# Mutating a minibinder against a Rodentibacter DNA methyltransferase

The target is an adenine-specific, site-specific DNA-methyltransferase from Rodentibacter, or possibly one domain of it.

Target sequence: MKTFNAKDNQIISDIKKLGEKHDNLIAFSDFVEITACAISKPFFDRDNQYFAIQSRYSDDEMRMFQNMAFHLVEYLEEEPQDILGQIYMNLNIANKQRGQCFTPLCISELMAQTNIEIKSQERIYRINDPSCGSGALIIGTIKSLIKRGMNPNNDIFVTANDLDRKSVMMCYVQLSLLGAPAVITHGNTLTGEIFEQWKTPLYWLKYKDVTPEQLKVVEVPDILK

Starting binder: MDFLEAFKRPKTAEELQDFGIDAVENYDLNAGVRVLALFNIAGSFSEEFIDKLIKLMEKKARR

Computed backbone of the complex, before any changes:
């Protein structure tokens, strides 16, 4: 199997097909957000968000999103890294090269990251990133801890914040699929304002009393009709 | 024991959800979360989707 290539992968291929009707960046953003809602569904009700997005796509296009998420899991399993952030960067660069881009330096500033904090307590590594972006540095830290024999399920806890909601969604999706207990805040760290919080499945399973009945989704989306 | 070798292939959406829940509760938290999430995106599955899912879980089990 090929190593992940941010410029040439199955997710970009599917986004370009969807982009014939939905614009590439809109389709990417919708894919990330609907995946986040799908991940959250057994644990916290995001159905209004889910159905608002789903209503703009056909059943076949929704199956494309499912296939894209399948590939995302494959890429993360082969190597923990910021898959979504890299794809976003390449979609955004291509869009700017069509006559709307100022310079490549603006893109590098978008990926800037500063403040990863890791605190070891005897059993838990706590990772805090107050400006997480799509989670690149957090995921790199998780990869390093895995190489040292740590299990993300049991041995880490992540808190993260970003002002940009799209970044929060990308971070949430990737940390959820990597099996990390995490709280990702869409908020303004400077003012303390919190707009939303997104808690990964492993956060709910490890730190909240989630019962088997809560995992069973009673209402299945109507695309199975 | 490898739970994939004991895996009974789901034939309905409800059986697939039960499979994911069982994995969360009894076998592999992350695998169960992934199964539920992938299903929940479209609320559908096919023989092809189930085949892909099994291959994905087999790759994870070998690491």
């Amino acid at each position: 199997m090929k190593t992940f290539n941010a410029k040439d992968n199955q997710i970009i291929s599917d986004i370009k097909k969807l982009g014939e009707k939905h614009d590439n960046l809109i389709a990417f953003s919708d894919f990330v957000e609907i995946t986040a809602c799908a991940i959250s569904k057994p644990f916290f009700d995001r159905d209004n968000q889910y159905f608002a997005i789903q209503s703009r796509y056909s059943d076949d296009e929704m199956r494309m999103f499912q296939n894209m998420a399948f590939h995302l899991v494959e890429y993360l399993e082969e190597e923990p890294q910021d898959i979504l952030g890299q794809i976003y960067m390449n979609l955004n660069i291509a869009n700017k090269q069509r006559g709307q881009c100022f310079t490549p330096l603006c893109i590098s500033e978008l990926m800037a990251q500063t403040n990863i904090e890791i605190k070891s307590q005897e059993r838990i590594y706590r990772i805090n990133d107050p400006s997480c972006g799509s989670g690149a540095l957090i995921i790199g830290t998780i990869k390093s801890l895995i190489k040292r024999g740590m299990n993300p399920n049991n041995d880490i806890f992540v808190t993260a914040n970003d002002l940009d909601r799209k970044s929060v969604m990308m971070c949430y999706v990737q940390l959820s699929l990597l099996g990390a207990p995490a709280v990702i805040t869409h908020g303004n760290t400077l003012t303390g304002e919190i707009f939303e919080q997104w808690k990964t499945p492993l956060y709910w399973l490890k730190y909240k009393d989630v019962t088997p009945e809560q995992l069973k989704v009673v209402e299945v989306p109507d695309i199975l009709k | 024991m490898d739970f994939l070798e004991a895996f009974k292939r789901p034939k309905t959406a409800e059986e697939l959800q039960d499979f994911g829940i069982d994995a969360v509760e009894n076998y592999d938290l992350n695998a169960g979360v992934r199964v539920l999430a992938l299903f929940n995106i479209a609320g559908s599955f096919s023989e092809e989707f189930i085949d892909k899912l099994i291959k994905l879980m087999e790759k994870k089990a070998r690491r």

Every structure here is predicted, and each verdict on binding is computed from those structures, not measured.

## Design 1: N30G and K60R

The starting binder is the first parent sequence. Its Asn30 grazes the target's Asn153 and the stretch from Ser176 to Gly179, while its Lys60 brushes target Glu77. What do N30G and K60R do?

Prediction: A large loss, with no reliable pose to explain it. Glycine may loosen the binder's third helix, but either mutation could be responsible.

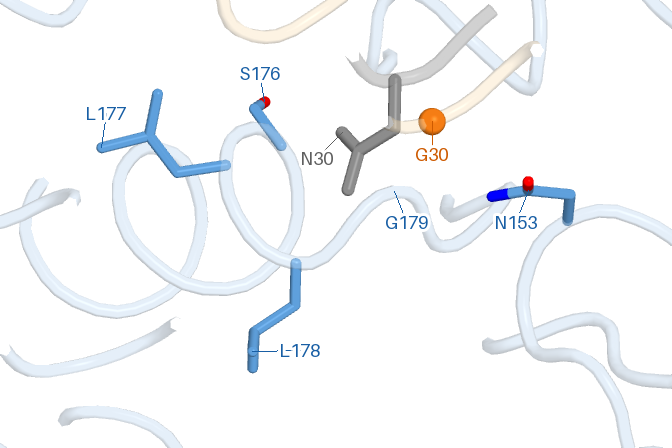
N30G near target Asn153 and Ser176 to Gly179, with the old side chain gray, the new one orange and target residues blue. Only one of the repeated predictions is pictured each time, with dashes for its possible hydrogen bonds; the text goes by what most predictions agree on, which may be fewer bonds.

## Design 2: I54T and M57L

Ile54 and Met57, in the binder's fourth helix, make no steady contact with the target. How do I54T and M57L fare?

Prediction: The pair is predicted to boost binding and becomes the parent sequence. The binder shifts, setting Thr54 against target Pro42 and Phe43, and Leu57 against target Leu205. Its first helix also engages, with Leu4 and Phe7 on target Phe70, although binder Val24 leaves Leu205. The added nonpolar packing probably helps, but neither mutation can be credited alone.

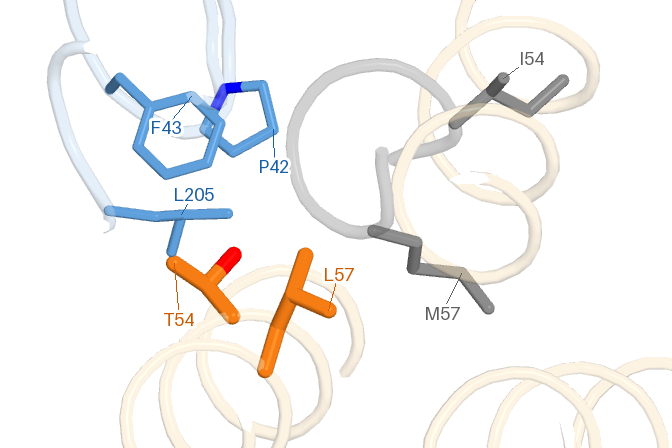
I54T and M57L with target Pro42, Phe43 and Leu205, the old binder overlaid on the new pose.

## Design 3: F39S and N40F

Binder Phe39 only skims target Gln66. Binder Asn40 packs against target Ala38 and hydrogen-bonds to its backbone. What follows from F39S and N40F?

Prediction: The design comes out far behind in the prediction and finds no dependable pose. Phenylalanine cannot supply asparagine's side-chain hydrogen bond, and serine may leave the binder itself poorly packed.

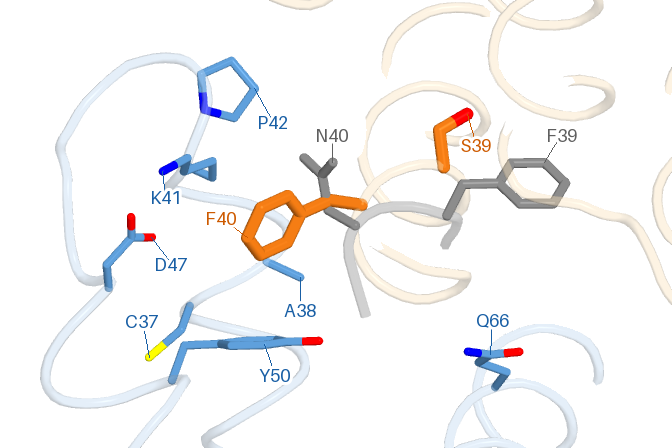
N40F and F39S with target residues including Ala38, Lys41, Tyr50 and Gln66.

## Design 4: K8R and L38M

Binder Lys8 rests on target Phe70 and forms a salt bridge with Glu74. Binder Leu38 packs against target Ala69 and Phe70, with a backbone hydrogen bond to Gln66. Do K8R and L38M help?

Prediction: They are predicted to diminish binding. Arg8 keeps lysine's contacts, while Met38 trades Ala69 for Val73. Binder Arg34 also loses its hydrogen bond to the target's Leu177 backbone. Unbranched methionine may seat the helix less well.

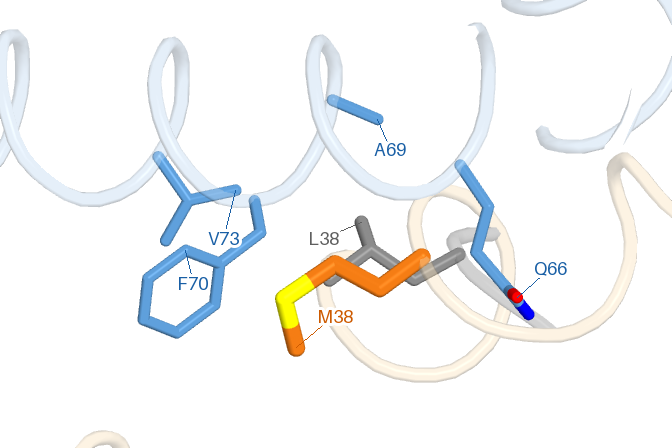
L38M beside target Gln66, Ala69, Phe70 and Val73.

## Design 5: R34K and I41L

Binder Arg34 lies on target Val73, forms a salt bridge with Glu77 and hydrogen-bonds to the Leu177 backbone. Binder Ile41 nestles among target Thr35, Ala38, Phe65 and Gln66. How are R34K and I41L received?

Prediction: A loss relative to the parent sequence. Lys34 keeps the salt bridge but not the backbone bond, and Leu41 touches target Ile34 in place of Thr35. Charge and hydrophobicity are preserved, so side-chain geometry probably matters at one or both sites.

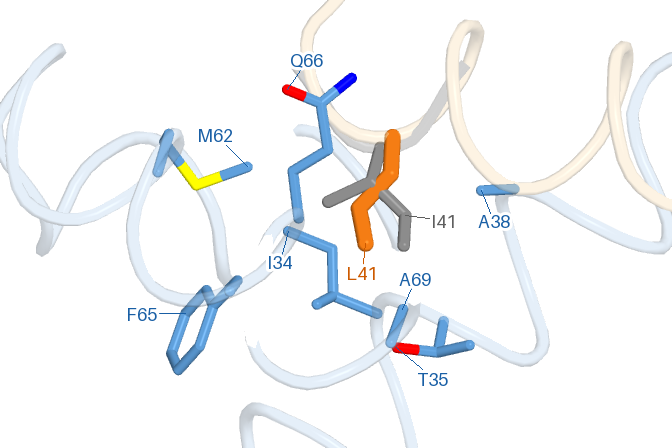
I41L among target Ile34, Thr35, Ala38, Phe65 and Gln66.

## Design 6: K8R and R62K

Binder Lys8 contacts target Phe70 and Glu74, while binder Arg62 has no steady partner on the target. What happens with K8R and R62K?

Prediction: Binding is predicted to stay about level, so the parent sequence stands. Arg8 reproduces lysine's contacts and Lys62 remains unengaged. This points to L38M as the likelier liability in design 4.

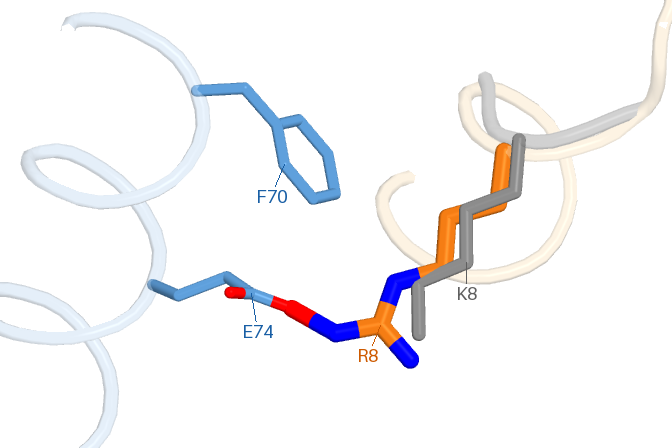
K8R beside target Phe70 and Glu74.

## Design 7: R34L and R63I

Binder Arg34 links target Glu77 and the Leu177 backbone, and the binder's terminal Arg63 grazes target Lys206. What is the effect of R34L and R63I?

Prediction: The mutations are predicted to diminish binding sharply. Leu34 retains only Val73, and Ile63 has no steady contact. The pose shifts, and binder Leu4 and Phe7 come off target Phe70. The likely cause is that leucine can make neither of arginine's polar links.

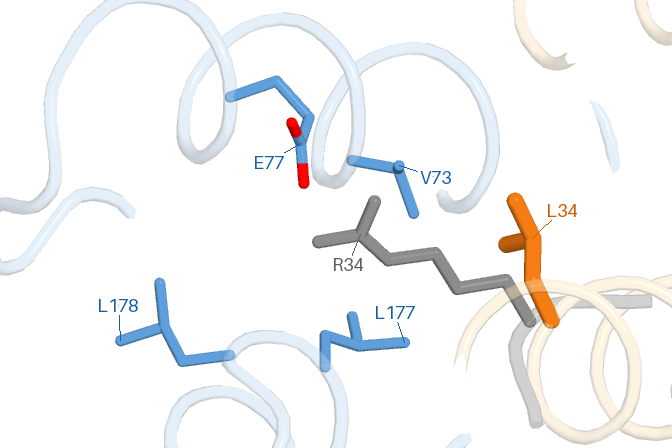
R34L with target Val73, Glu77, Leu177 and Leu178.

## Design 8: N40D and A61I

Binder Asn40 hydrogen-bonds to the backbone of target Ala38, and binder Ala61 sits against target Leu205. Where do N40D and A61I leave the design?

Prediction: It comes out well behind in the prediction. Asp40 loses the bond and merely brushes target Tyr50 and Gln66, while Ile61 meets Lys206 instead of Leu205. Aspartate has no side-chain donor for a backbone carbonyl, which may explain the loss, though isoleucine's bulk could contribute.

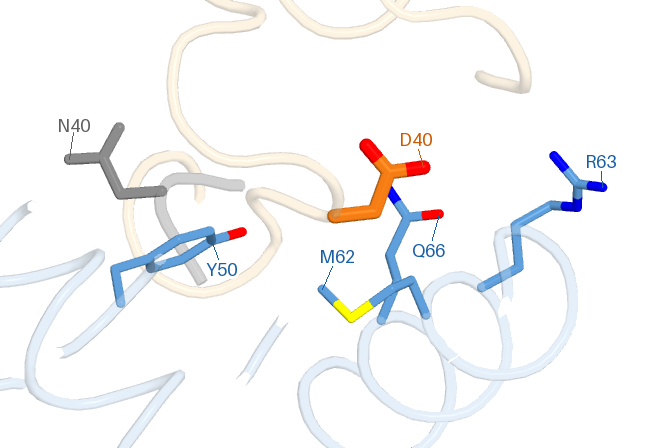
N40D near target Tyr50, Met62, Arg63 and Gln66, the old binder overlaid on the new pose.

## Design 9: R34E and I41Q

Binder Arg34 pairs with target Glu77, and binder Ile41 fills the pocket by target Thr35 and Phe65. What comes of R34E and I41Q?

Prediction: A steep loss, with no trustworthy pose. Glutamate would face Glu77 with like charge, and glutamine would bring an amide into a largely nonpolar pocket. Either might be enough.

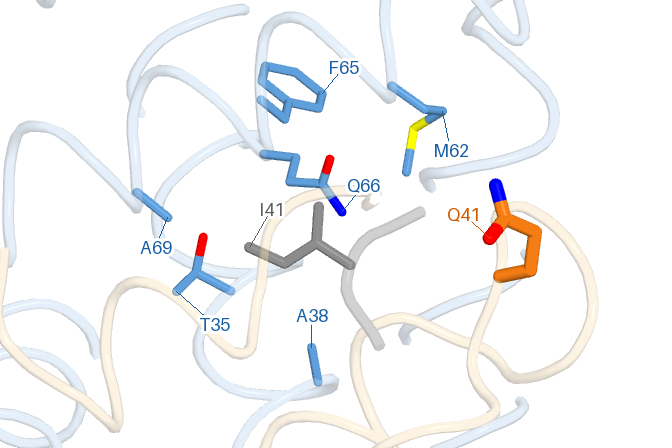
I41Q overlaid on the earlier pose, among target Thr35, Ala38, Phe65 and Gln66.

## Design 10: N30S and T54L

In the parent sequence, Asn30 hydrogen-bonds to target Asn153, and Thr54 lies against target Pro42 and Phe43. How do N30S and T54L compare?

Prediction: They come out far behind in the prediction, and the binder's placement is uncertain. Serine may be too short to reach Asn153, while leucine may undo the fit that accompanied threonine.

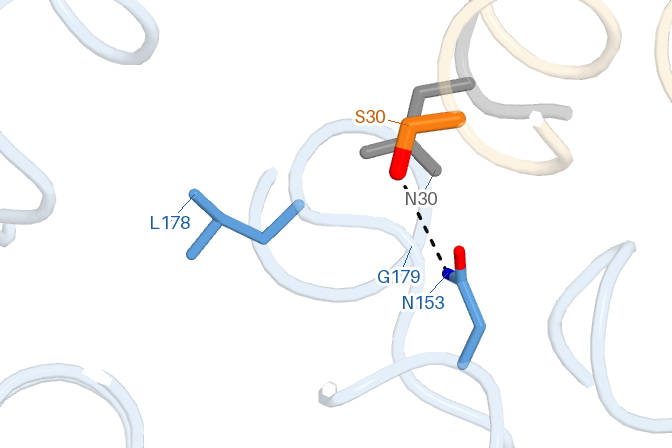
N30S near target Asn153, Leu178 and Gly179.

## Design 11: V33F and A42V

Binder Val33 packs against target Pro201, and binder Ala42 lightly touches target Tyr50 and Gln66. What do the larger side chains of V33F and A42V bring?

Prediction: They are predicted to diminish binding. Phe33 adds target Gly179, Leu202 and Leu205 to its contacts, and Val42 packs on target Met62 and Gln66. Yet binder Arg34 loses its bond to the Leu177 backbone, suggesting that the extra bulk nudges the helix out of position.

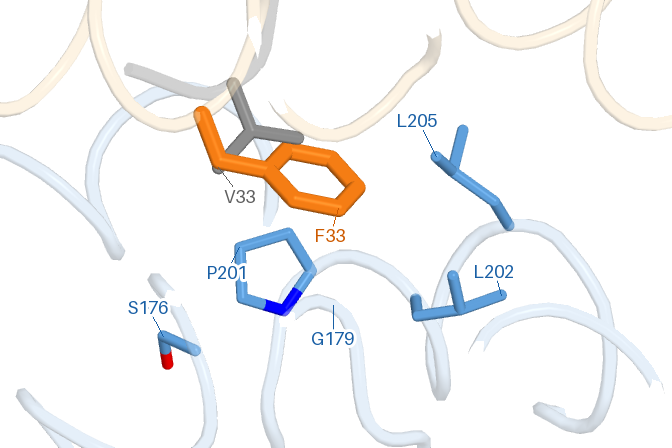
V33F among target Ser176, Gly179, Pro201, Leu202 and Leu205.

## Design 12: R34Q and R63E

Binder Arg34 engages target Val73, Glu77 and Leu177, while binder Arg63 skims target Lys206. What results from R34Q and R63E?

Prediction: Little change, and the parent sequence stays. Gln34 keeps Val73 and hydrogen-bonds to both Glu77 and the Leu177 backbone, while Glu63 makes no steady contact. Hydrogen bonding at position 34 therefore seems to matter more than positive charge.

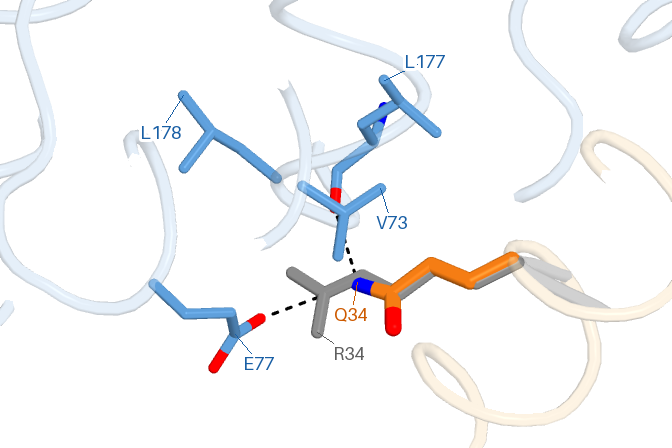
R34Q with target Val73, Glu77, Leu177 and Leu178.

## Design 13: R34Q and F39M

Binder Arg34 holds target Glu77 and Leu177, and binder Phe39 grazes target Gln66. How does R34Q fare alongside F39M?

Prediction: The design roughly ties in the prediction and is not carried forward. Gln34 again makes both hydrogen bonds, and Met39 brushes Gln66 as phenylalanine does. Position 39 appears to accept another sizeable nonpolar side chain.

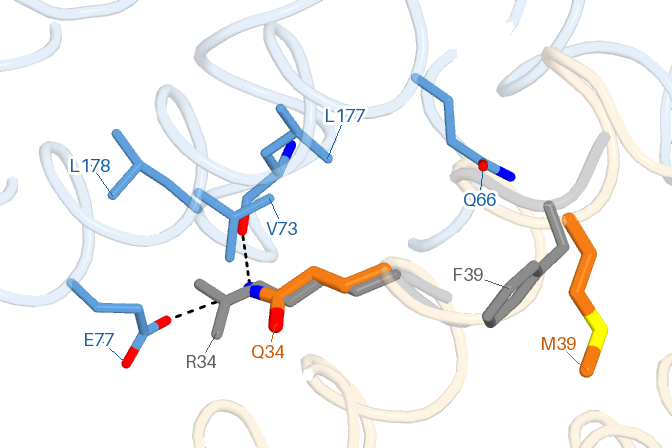
R34Q and F39M with target Gln66, Val73, Glu77 and Leu177.

## Design 14: N30H and T54F

Binder Asn30 bonds to target Asn153, and binder Thr54 touches target Pro42 and Phe43. What happens when N30H and T54F put rings at both sites?

Prediction: A large loss. His30 packs against target Leu178 and Gly179 without the Asn153 bond. Phe54 keeps threonine's partners, but binder Leu36 loses Pro42. The missing bond or crowding at position 54 could be responsible.

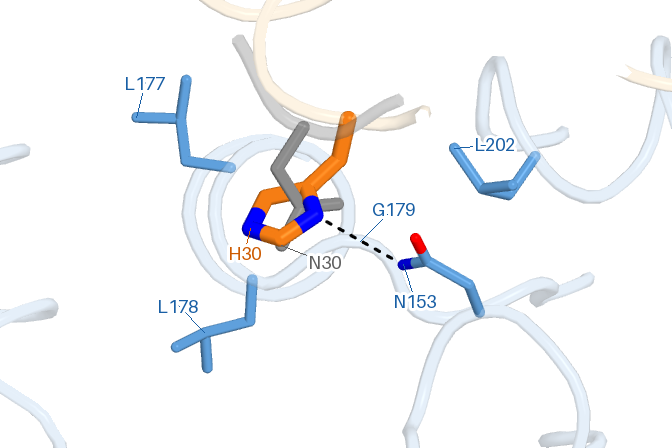
N30H near target Asn153, Leu178 and Gly179.

## Design 15: K8R and P10V

Binder Lys8 contacts target Phe70 and Glu74, while Pro10, in the following loop, has no steady target contact. What do K8R and P10V do together?

Prediction: The pair is predicted to boost binding and becomes the parent sequence. Arg8 forms salt bridges with target Glu74 and Glu78, despite nearing the like charge of target Lys2. Val10 only brushes Phe70, but binder Phe3 and Phe7 gain packing on target Val73. Since K8R brings no gain in design 6, removing proline may be what lets the first helix resettle, perhaps with arginine's help.

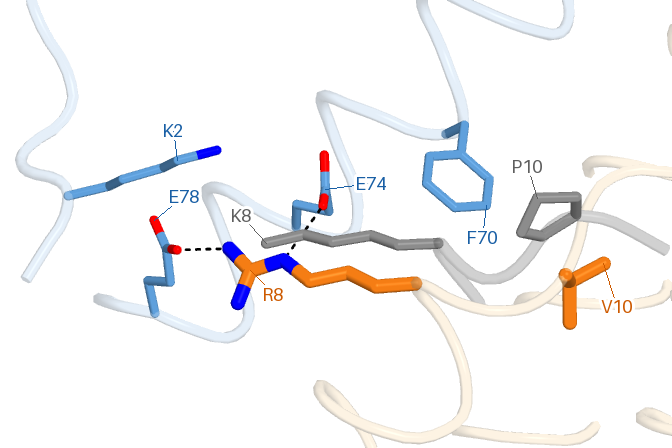
K8R and P10V with target Lys2, Phe70, Glu74 and Glu78, the old binder overlaid on the new pose.

## Design 16: E58R and R62K

Binder Glu58 grazes target Leu205, and binder Arg62 makes no steady contact. Do E58R and R62K alter the picture?

Prediction: Binding is predicted to be about the same, so the parent sequence remains. Arg58 skims target Pro42 and Leu205, and Lys62 skims target Asp209. Both probably lie too far toward the edge to matter much.

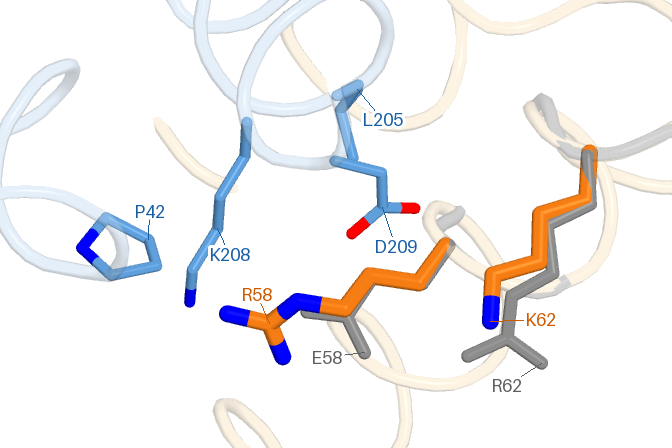
E58R and R62K near target Pro42, Leu205, Lys208 and Asp209.

## What the predictions favor

Design 15 is the best overall. It carries K8R, P10V, I54T and M57L, and comes out far ahead of the starting binder in the prediction, with a confidently modelled interface.

Final binder: MDFLEAFRRVKTAEELQDFGIDAVENYDLNAGVRVLALFNIAGSFSEEFIDKLTKLLEKKARR

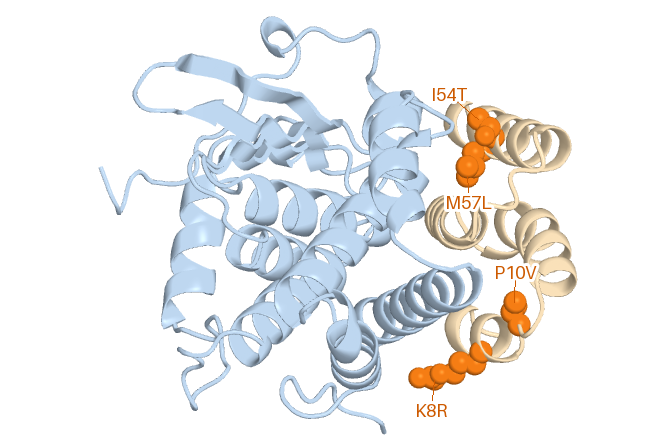
The final complex, with the target pale blue, the binder pale orange and the mutated side chains as orange spheres.

The predictions favor a third helix that combines close nonpolar fit with well-placed hydrogen bonds. Binder Val33 meets target Pro201, Leu38 covers target Ala69 and Phe70, and Ile41 sits by target Thr35 and Phe65. Position 34 suits arginine or glutamine, which reach both target Glu77 and the Leu177 backbone. Asparagine is favored at position 30, facing target Asn153, and at position 40, facing the target's Ala38 backbone.

The flanking helices extend this surface. Binder Phe3 and Phe7 provide aromatic packing around target Val73, Arg8 complements target Glu74 and Glu78, and nonpolar Leu57 and Ala61 rest on target Leu205. Binder positions 58, 62 and 63 appear tolerant of the charged substitutions tried.

Because mutations come in pairs, the cautions are inferences. The predictions argue against leucine, lysine or glutamate at binder position 34, replacing Asn30 or Asn40, reshaping Leu38 or Ile41, and adding bulk at positions 33, 42, 54 or 61.